# Minibinder variants against a Paenibacillus Immunity MXAN-0049 domain-containing protein

Target, the Immunity MXAN-0049 protein domain-containing protein from Paenibacillus (possibly one domain of it): MAVEYFSLEHDQRLEAIGSSITFPEQVVQGFEHAEDSRTVFVKPERKQGYSCIIEHPVFLVSDEIQRIFSGFAPNMKSKTVHVINPNISSQDTYYLLDIPEIDCISSTHATIEKGFVKKLVIREEPVENQPIFKIKSLIRPSLVVRLDVAEALLRTSLYGLKIQRILTEAGVEHE

Starting minibinder: NDERYDDQIEAMEQVLPAALEYYKKKGISSKEKKKALEFFIPILENYKKNGGSDEDADKALKQLKEFLAQ

Structure prediction before any mutation:
């Protein structure tokens, strides 16, 4: 029986706040290279809006999302990124997570054009025991959650987060 | 009329139908149906309480009620 999966993306109706933050290269390089805790700053000329997810230059999630993820993936490690906006005297905590990156794009049903995924279809077998993972991709990794994780996320603030059902081989082949 | 709540209801619109389809294929018990109701109804009620659209929440509640009637 096939399980449902959902991508987590920035809601493009909101300005992407990651472009307003100066990140050290170690954070940009991802979990393996980042310090356990790092403070970063919003650029002086910009007002940052809030979002519960940052996609670029690296995936960062809010405290509420991190808490839900750790309930489903208890061995997942996290590192802290404190975002300070001195213009409004605010501090928001985000988490950089040790999320597995898995080669699961369907070569049979997905459409990839010049490195861009035009139609995303995943194979279930590589991810059958993965509640939370990233799709290994040439250009744009996608953060994906299993149905039970997506259900739990409905109890949190989702401001700035778009959740989309994604296609699986089982779903496409059943048609 | 505040678009910041759109993310909440749009997420519900993606997840709830998929969850119900999965539960139907799995063949869940009456106890499991009750647990699903107890999970989703408070989310929809909180959405309405915080200024979300009554129409969108009522649509989702209708899907839940139809599922439970099976």
């Amino acid at each position: 029986m096939a399980v449902e999966y959902f991508s987590l993306e920035h809601d493009q109706r909101l300005e992407a706040i990651g472009s307003s933050i100066t990140f050290p290269e170690q954070v940009v390089q991802g979990f393996e290279h980042a310090e356990d805790s790092r403070t970063v700053f919003v650029k002086p000329e910009r007002k940052q809006g809030y979002s519960c997810i940052i996609e670029h230059p690296v995936f960062l999630v809010s405290d509420e999302i991190q808490r839900i993820f750790s309930g489903f993936a208890p061995n997942m490690k996290s590192k802290t990124v404190h975002v300070i906006n001195p213009n409004i005297s605010s501090q928001d905590t985000y988490y950089l997570l040790d999320i597995p990156e898995i080669d699961c794009i369907s070569s049979t049903h997905a459409t990839i054009e010049k490195g861009f995924v035009k139609k995303l279809v995943i194979r279930e077998e590589p991810v059958e025991n993965q509640p939370i993972f990233k799709i290994k991709s040439l250009i744009r990794p996608s953060l994906v959650v299993r149905l039970d994780v997506a259900e739990a996320l409905l109890r949190t603030s989702l401001y700035g987060l778009k959740i989309q059902r994604i296609l699986t081989e089982a779903g496409v082949e059943h048609e | 009329n505040d678009e910041r709540y759109d993310d909440q209801i749009e997420a519900m619109e993606q997840v709830l139908p998929a969850a119900l389809e999965y539960y139907k294929k799995k063949g869940i018990s009456s106890k499991e149906k009750k647990k699903a109701l107890e999970f989703f109804i408070p989310i929809l009620e909180n959405y309405k309480k915080n200024g979300g659209s009554d129409e969108d929440a009522d649509k989702a509640l209708k899907q839940l009620k139809e599922f439970l009637a099976q």

All structures and outcomes here come from computation, and none has been measured in an experiment.

## F40Y

Predicted affinity for the target rises sharply with F40Y, relative to the starting design. Phe40, on the binder's second helix, rests against Glu151 and Leu154 in a helix of the target. Tyr40 keeps that packing and adds a hydrogen bond to Glu151, while the binder's Gln8 comes into contact with the target's Ser157.

Tyrosine plausibly suits this mixed surface because its ring can cover the leucine while its hydroxyl donates a hydrogen bond to the carboxylate. This variant becomes the template, the best design so far, on which further mutations are made and against which they are compared.

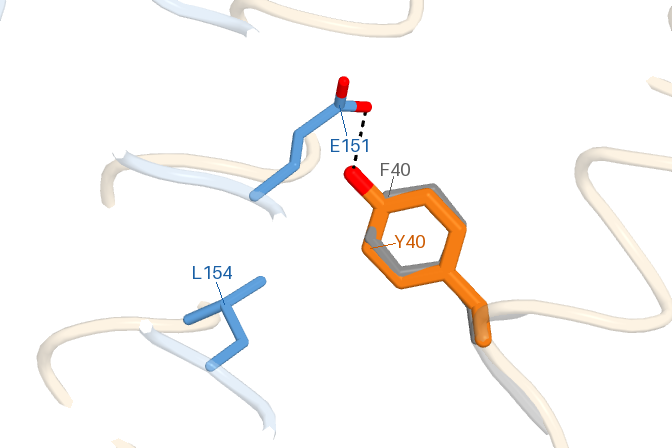
F40Y beside the target's Glu151 and Leu154, with the old side chain in gray, the new one in orange and target residues in blue. Here and below, any dashes link polar atoms that lie close in one sampled model; only those that persist from model to model count as bonds in the text.

## Q14K

With Q14K, the modelled binder holds the target about as firmly as the template does. Gln14, on the binder's first helix, lies against the target's Gln164 and hydrogen-bonds to the backbone of Arg165, both in a strand. Lys14 replaces these contacts with a hydrogen bond to Gln164, and the binder's Ala19 now touches the target's Glu151. One polar contact seems to substitute for another, and the template keeps Gln14.

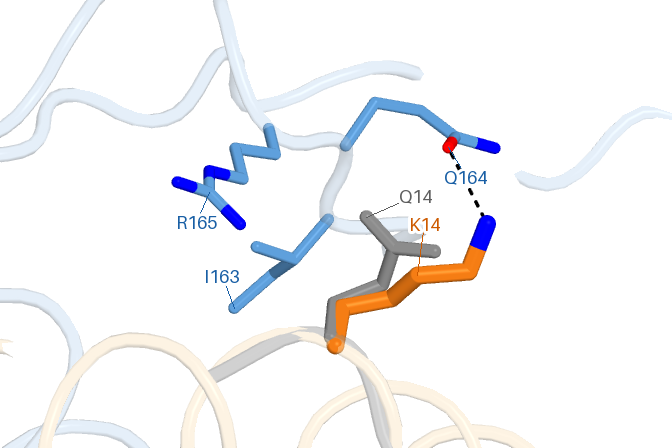
Q14K with the target's Ile163, Gln164 and Arg165.

## A36I

According to the prediction, the A36I variant binds the target better than the template. Position 36 is on the binder's second helix, and neither alanine nor isoleucine makes a lasting contact with the target there. The only addition at the interface is between the binder's Ala19 and the target's Glu151, a contact that also appears with Q14K without benefit.

The contacts therefore do not explain the gain. A larger hydrophobic side chain might steady the binder's own helices, but that is conjecture. The template now carries F40Y+A36I.

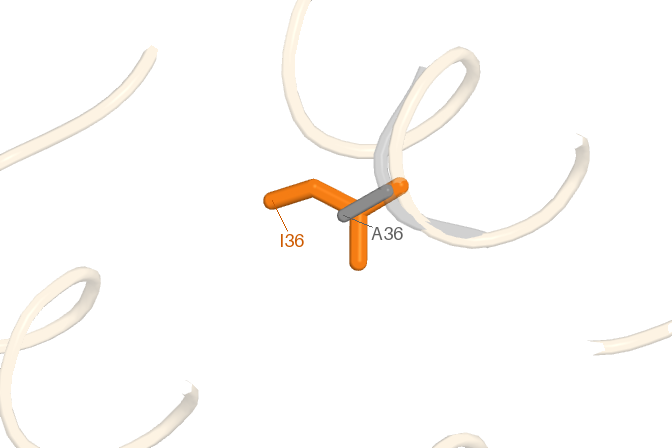
A36I, with no target residue near enough to be drawn.

## Y40F

Computed affinity is roughly maintained when Y40F restores the original residue. Phe40 still sits against the target's Glu151 and Leu154, but it cannot form the hydrogen bond to Glu151. The binder's Ala19 also loses touch with Glu151, while its Tyr22 reaches the target's Ala2.

This qualifies the reading of F40Y. Adding the hydroxyl gives a large predicted gain with Ala36, yet removing it costs little with Ile36. The two mutations may stabilize the same arrangement in overlapping ways, so the hydrogen bond cannot be called essential. Tyr40 stays in the template.

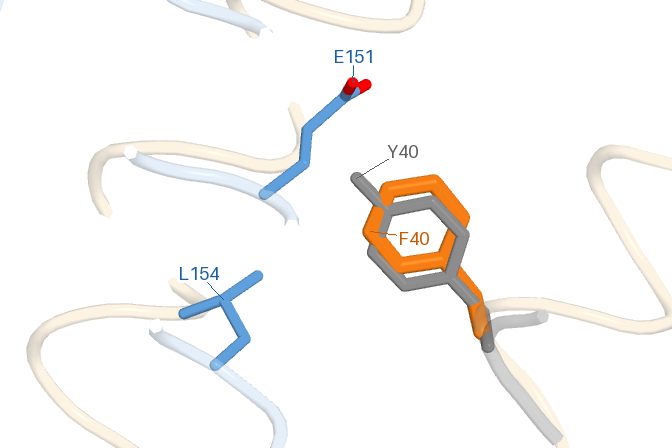
Y40F with the target's Glu151 and Leu154.

## Q8M

The binder carrying Q8M is expected to grip the target about as firmly as the template. Gln8, on the binder's first helix, hydrogen-bonds to the backbone of the target's Leu154 and Thr156 and lies along Thr156 and Ser157, where the target helix gives way to a loop. Met8 gives up those side-chain hydrogen bonds and settles against Leu154, Ser157 and Leu158. The backbone-to-backbone hydrogen bond with Ser157 survives, while the binder's Arg4 leaves the target's Tyr159.

Hydrophobic contact with the leucines may make up for the lost polar bonds. Gln8 is retained.

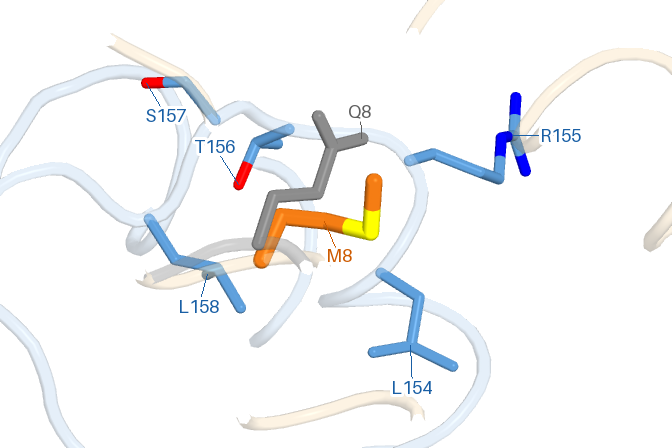
Q8M with the target's Leu154, Arg155, Thr156, Ser157 and Leu158.

## E10D

In the prediction, the E10D variant binds essentially no differently from the template. Glu10, on the binder's first helix, forms a salt bridge with Arg13 in a target loop, and Asp10 does the same. The long, flexible arginine can presumably accommodate the shorter acid. The template keeps Glu10.

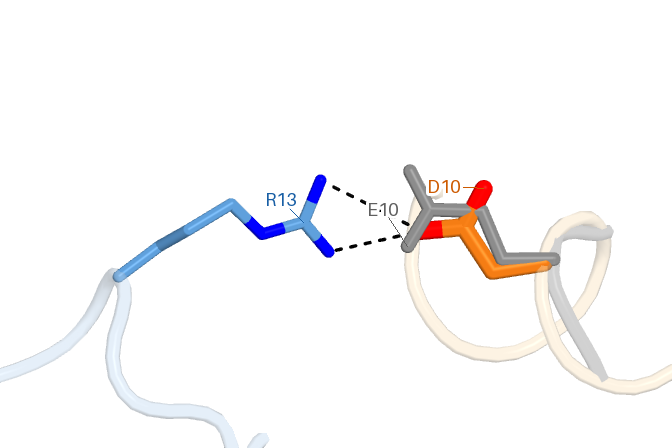
E10D with the target's Arg13.

## K25E

Predicted affinity holds about level following K25E. Lys25, late in the binder's first helix, leans on the target's Met1, whereas Glu25 only grazes Met1 and Ala2. Tolerance of both a charge reversal and a looser contact suggests that this edge of the interface contributes little. The mutation is not carried forward.

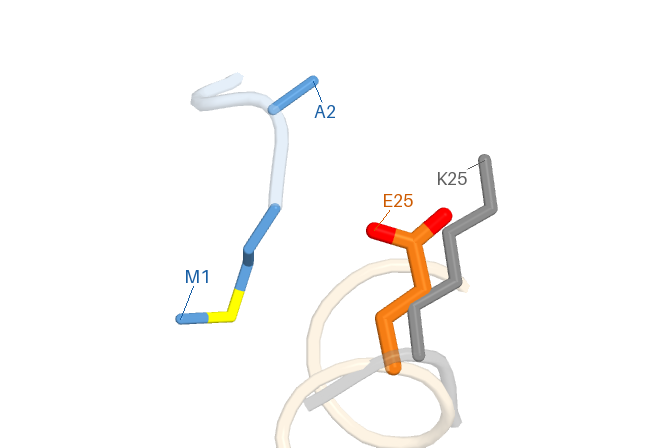
K25E with the target's Met1 and Ala2.

## D2S

With D2S, the binder's computed hold on the target is about as firm as before. Position 2 lies in the loop at the binder's N-terminus, and neither aspartate nor serine engages the target persistently. Removing the charge thus has no evident partner to affect, and Asp2 remains.

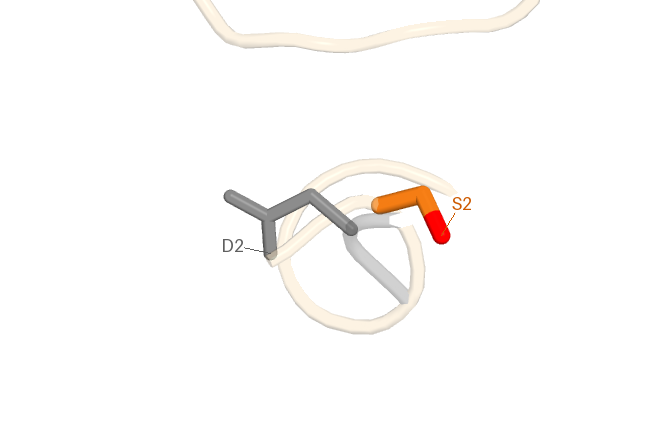
D2S, with no target residue within drawing range.

## D7I

The D7I variant is predicted to bind about as well as the template. Asp7, on the binder's first helix, has mixed surroundings. It forms a salt bridge with the target's Arg13, hydrogen-bonds to the backbone of Gly160 and touches Leu158 and Leu161, but it also presses against the like-charged Asp11.

Ile7 drops the polar bonds along with the repulsion, and nestles against the target's Asp11, Leu14 and Leu158. Nearby, the binder's Glu10 ends up close to Asp11 and its Gln14 meets Ile163, while its Tyr5 and Gln8 lose contacts along the target's Leu154 to Ser157 stretch. Gains and losses appear to cancel, and the template keeps Asp7.

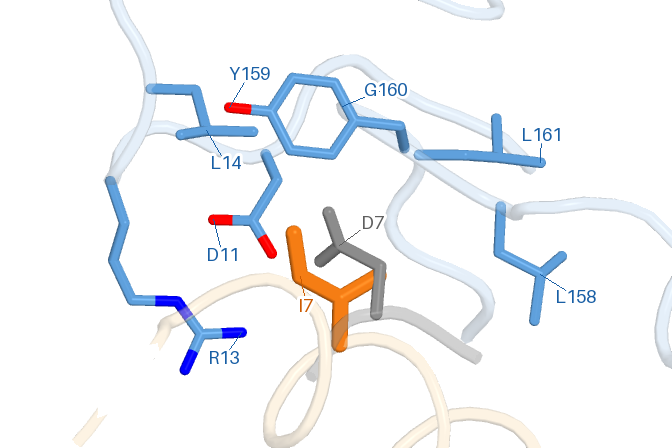
D7I with target residues including Asp11, Arg13, Leu14, Leu158, Gly160 and Leu161.

## Y40W

Predicted affinity decreases following Y40W, with the template as reference. Trp40 still contacts the target's Glu151 and Leu154 but makes no hydrogen bond to Glu151. That loss alone is an unlikely cause, since Phe40 also lacks the bond and is tolerated in this template.

More probably, the bulky indole shifts how the binder sits, because contacts change well away from the mutation. The binder's Tyr5 leaves the target's Ser157, Asp7 trades packing against Leu158 for Gly160, and Gln8 moves a hydrogen bond from the backbone of Leu154 to that of Leu158. A new salt bridge between the binder's Asp6 and the target's Arg13 evidently does not compensate. The template keeps Tyr40.

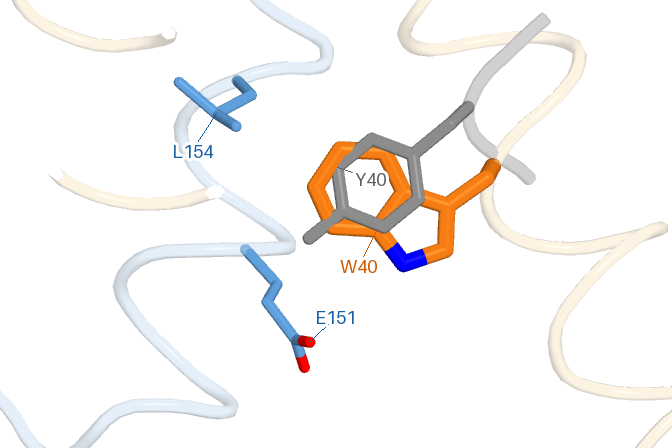
Y40W with the target's Glu151 and Leu154.

## Y22F

With Y22F, the modelled binder holds on about as tightly as the template. Tyr22, on the binder's first helix, rests against the target's Met1 and Leu147, and Phe22 preserves both contacts. These partners are hydrophobic, so the ring is probably what they use, with the hydroxyl dispensable. The template is unchanged.

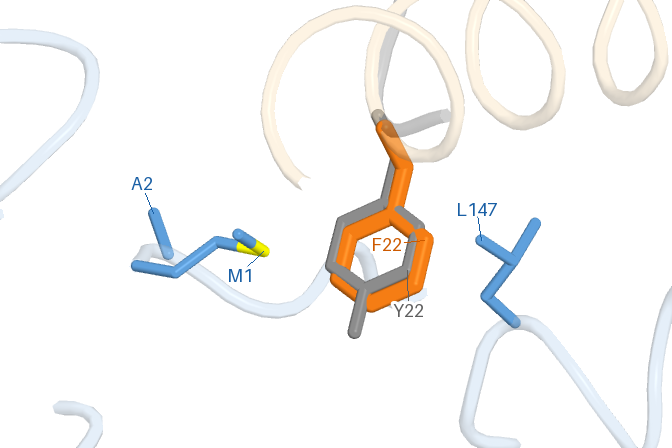
Y22F with the target's Met1, Ala2 and Leu147.

## Y22H

By the prediction, the Y22H variant also binds much like the template. The smaller, more polar His22 stays against the target's Leu147 but no longer reaches Met1. As with K25E, weakening a contact with Met1 seems to matter little. Every ring tried here keeps the Leu147 contact, so its importance is untested. Tyr22 is retained.

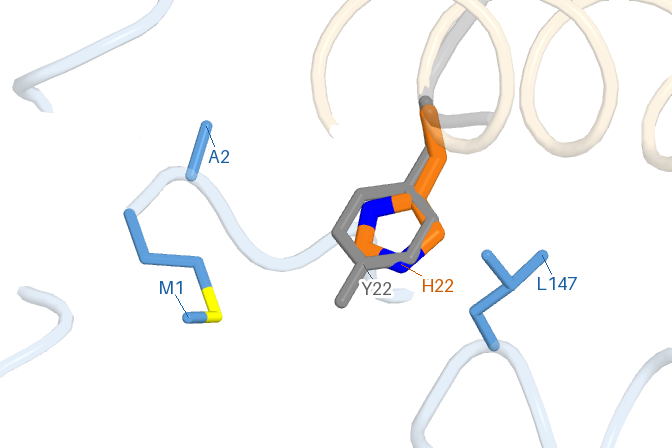
Y22H with the target's Met1, Ala2 and Leu147.

## E10R

Computed affinity stays near the template's following E10R. The binder's Glu10 pairs with the target's Arg13, whereas Arg10 forms a salt bridge with Asp11 and lies against Arg13 despite their shared charge. The binder's Asp6 picks up a salt bridge with Arg13, and its Asp7 loses contact with the target's Leu161.

This target loop offers an acid and a base close together, which may be why position 10 accepts either charge. The template keeps Glu10.

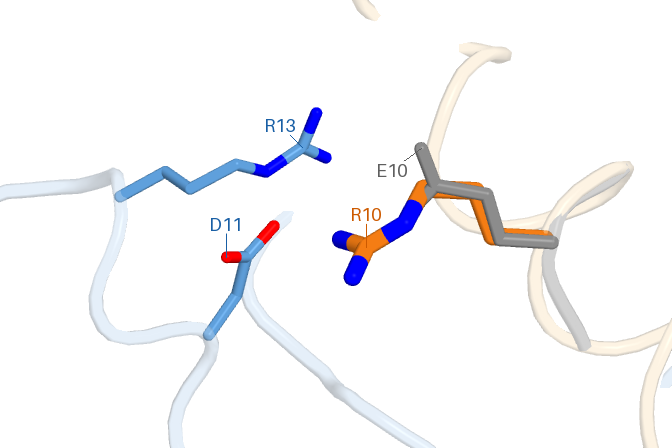
E10R with the target's Asp11 and Arg13.

## V15I

With V15I, the binder is expected to hold the target about as firmly as the template. Val15, in the middle of the binder's first helix, fits among the target's Phe6, Ala150, Glu151 and Leu154. Ile15 keeps these neighbors and extends to Ile163. This largely hydrophobic patch apparently has room for another carbon but does not reward it, and Val15 stays.

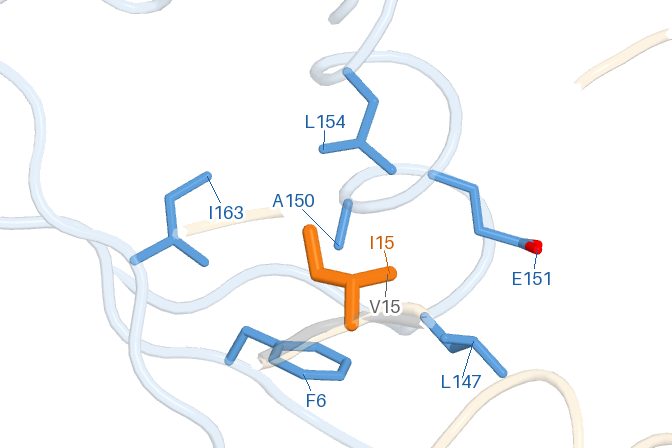
V15I with the target's Phe6, Leu147, Ala150, Glu151, Leu154 and Ile163.

## D7N

The D7N variant shows no clear difference from the template in predicted binding. Replacing the binder's Asp7 with a neutral amide turns the repulsion with the target's Asp11 into a hydrogen bond, at the cost of the salt bridge with Arg13. Asn7 also hydrogen-bonds to the backbone of Gly160 and Leu161 and touches Leu158 and Tyr159. Elsewhere, the binder's Tyr22 meets the target's Ala2.

As with D7I, the binder's Glu10 now sits near Asp11, so the repulsion may be relocated rather than removed. Asp7 is retained.

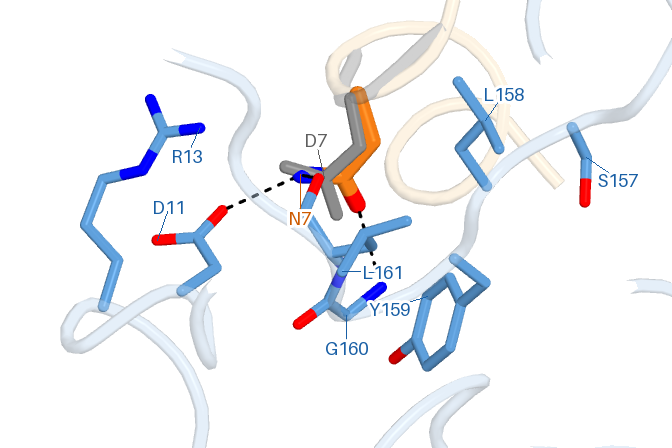
D7N with target residues including Asp11, Arg13, Leu158, Tyr159, Gly160 and Leu161.

## The best design

The best design is F40Y+A36I. It is predicted to bind far better than the starting minibinder, and its interface is modelled with confidence.

Final sequence: NDERYDDQIEAMEQVLPAALEYYKKKGISSKEKKKILEFYIPILENYKKNGGSDEDADKALKQLKEFLAQ

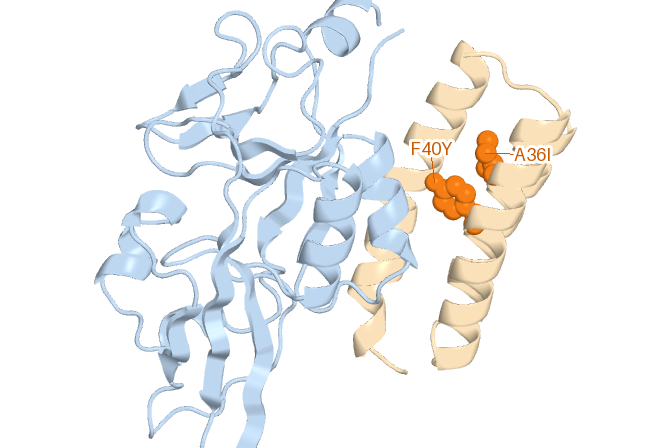
The final complex, with the target in pale blue, the binder in pale orange and the side chains that differ from the start as orange spheres.

## What the predictions favor against this target

The modelled interface centers on the target helix bearing Leu147, Glu151, Leu154 and Arg155. The binder covers it with Met12, Val15, Ala19 and Tyr22 from its first helix and Phe39, Tyr40 and Ile43 from its second, while Tyr23 and Tyr40 hydrogen-bond to Glu151. The binder's Ala11, Gln14, Ala18 and Glu21 extend the interface to the target strand from Ile163 to Arg165. Many of these positions are never mutated, so their roles rest on the structure alone.

The predictions favor a single aromatic ring at binder position 40, with tyrosine the safest choice and phenylalanine comparable once Ile36 is present. They also favor isoleucine over alanine at position 36, although it has no steady target contact. Position 15 accepts valine or isoleucine, and position 22 accepts tyrosine, phenylalanine or histidine.

Binder positions 7, 8, 10 and 14 tolerate quite different chemistry, apparently by exchanging one interaction for another, and the changes tried at positions 2 and 25 make little difference. An extra contact or a relieved charge clash should not be assumed to improve predicted affinity. The mutation to avoid is tryptophan at position 40, where added bulk over the target's Glu151 and Leu154 appears to unsettle the wider interface.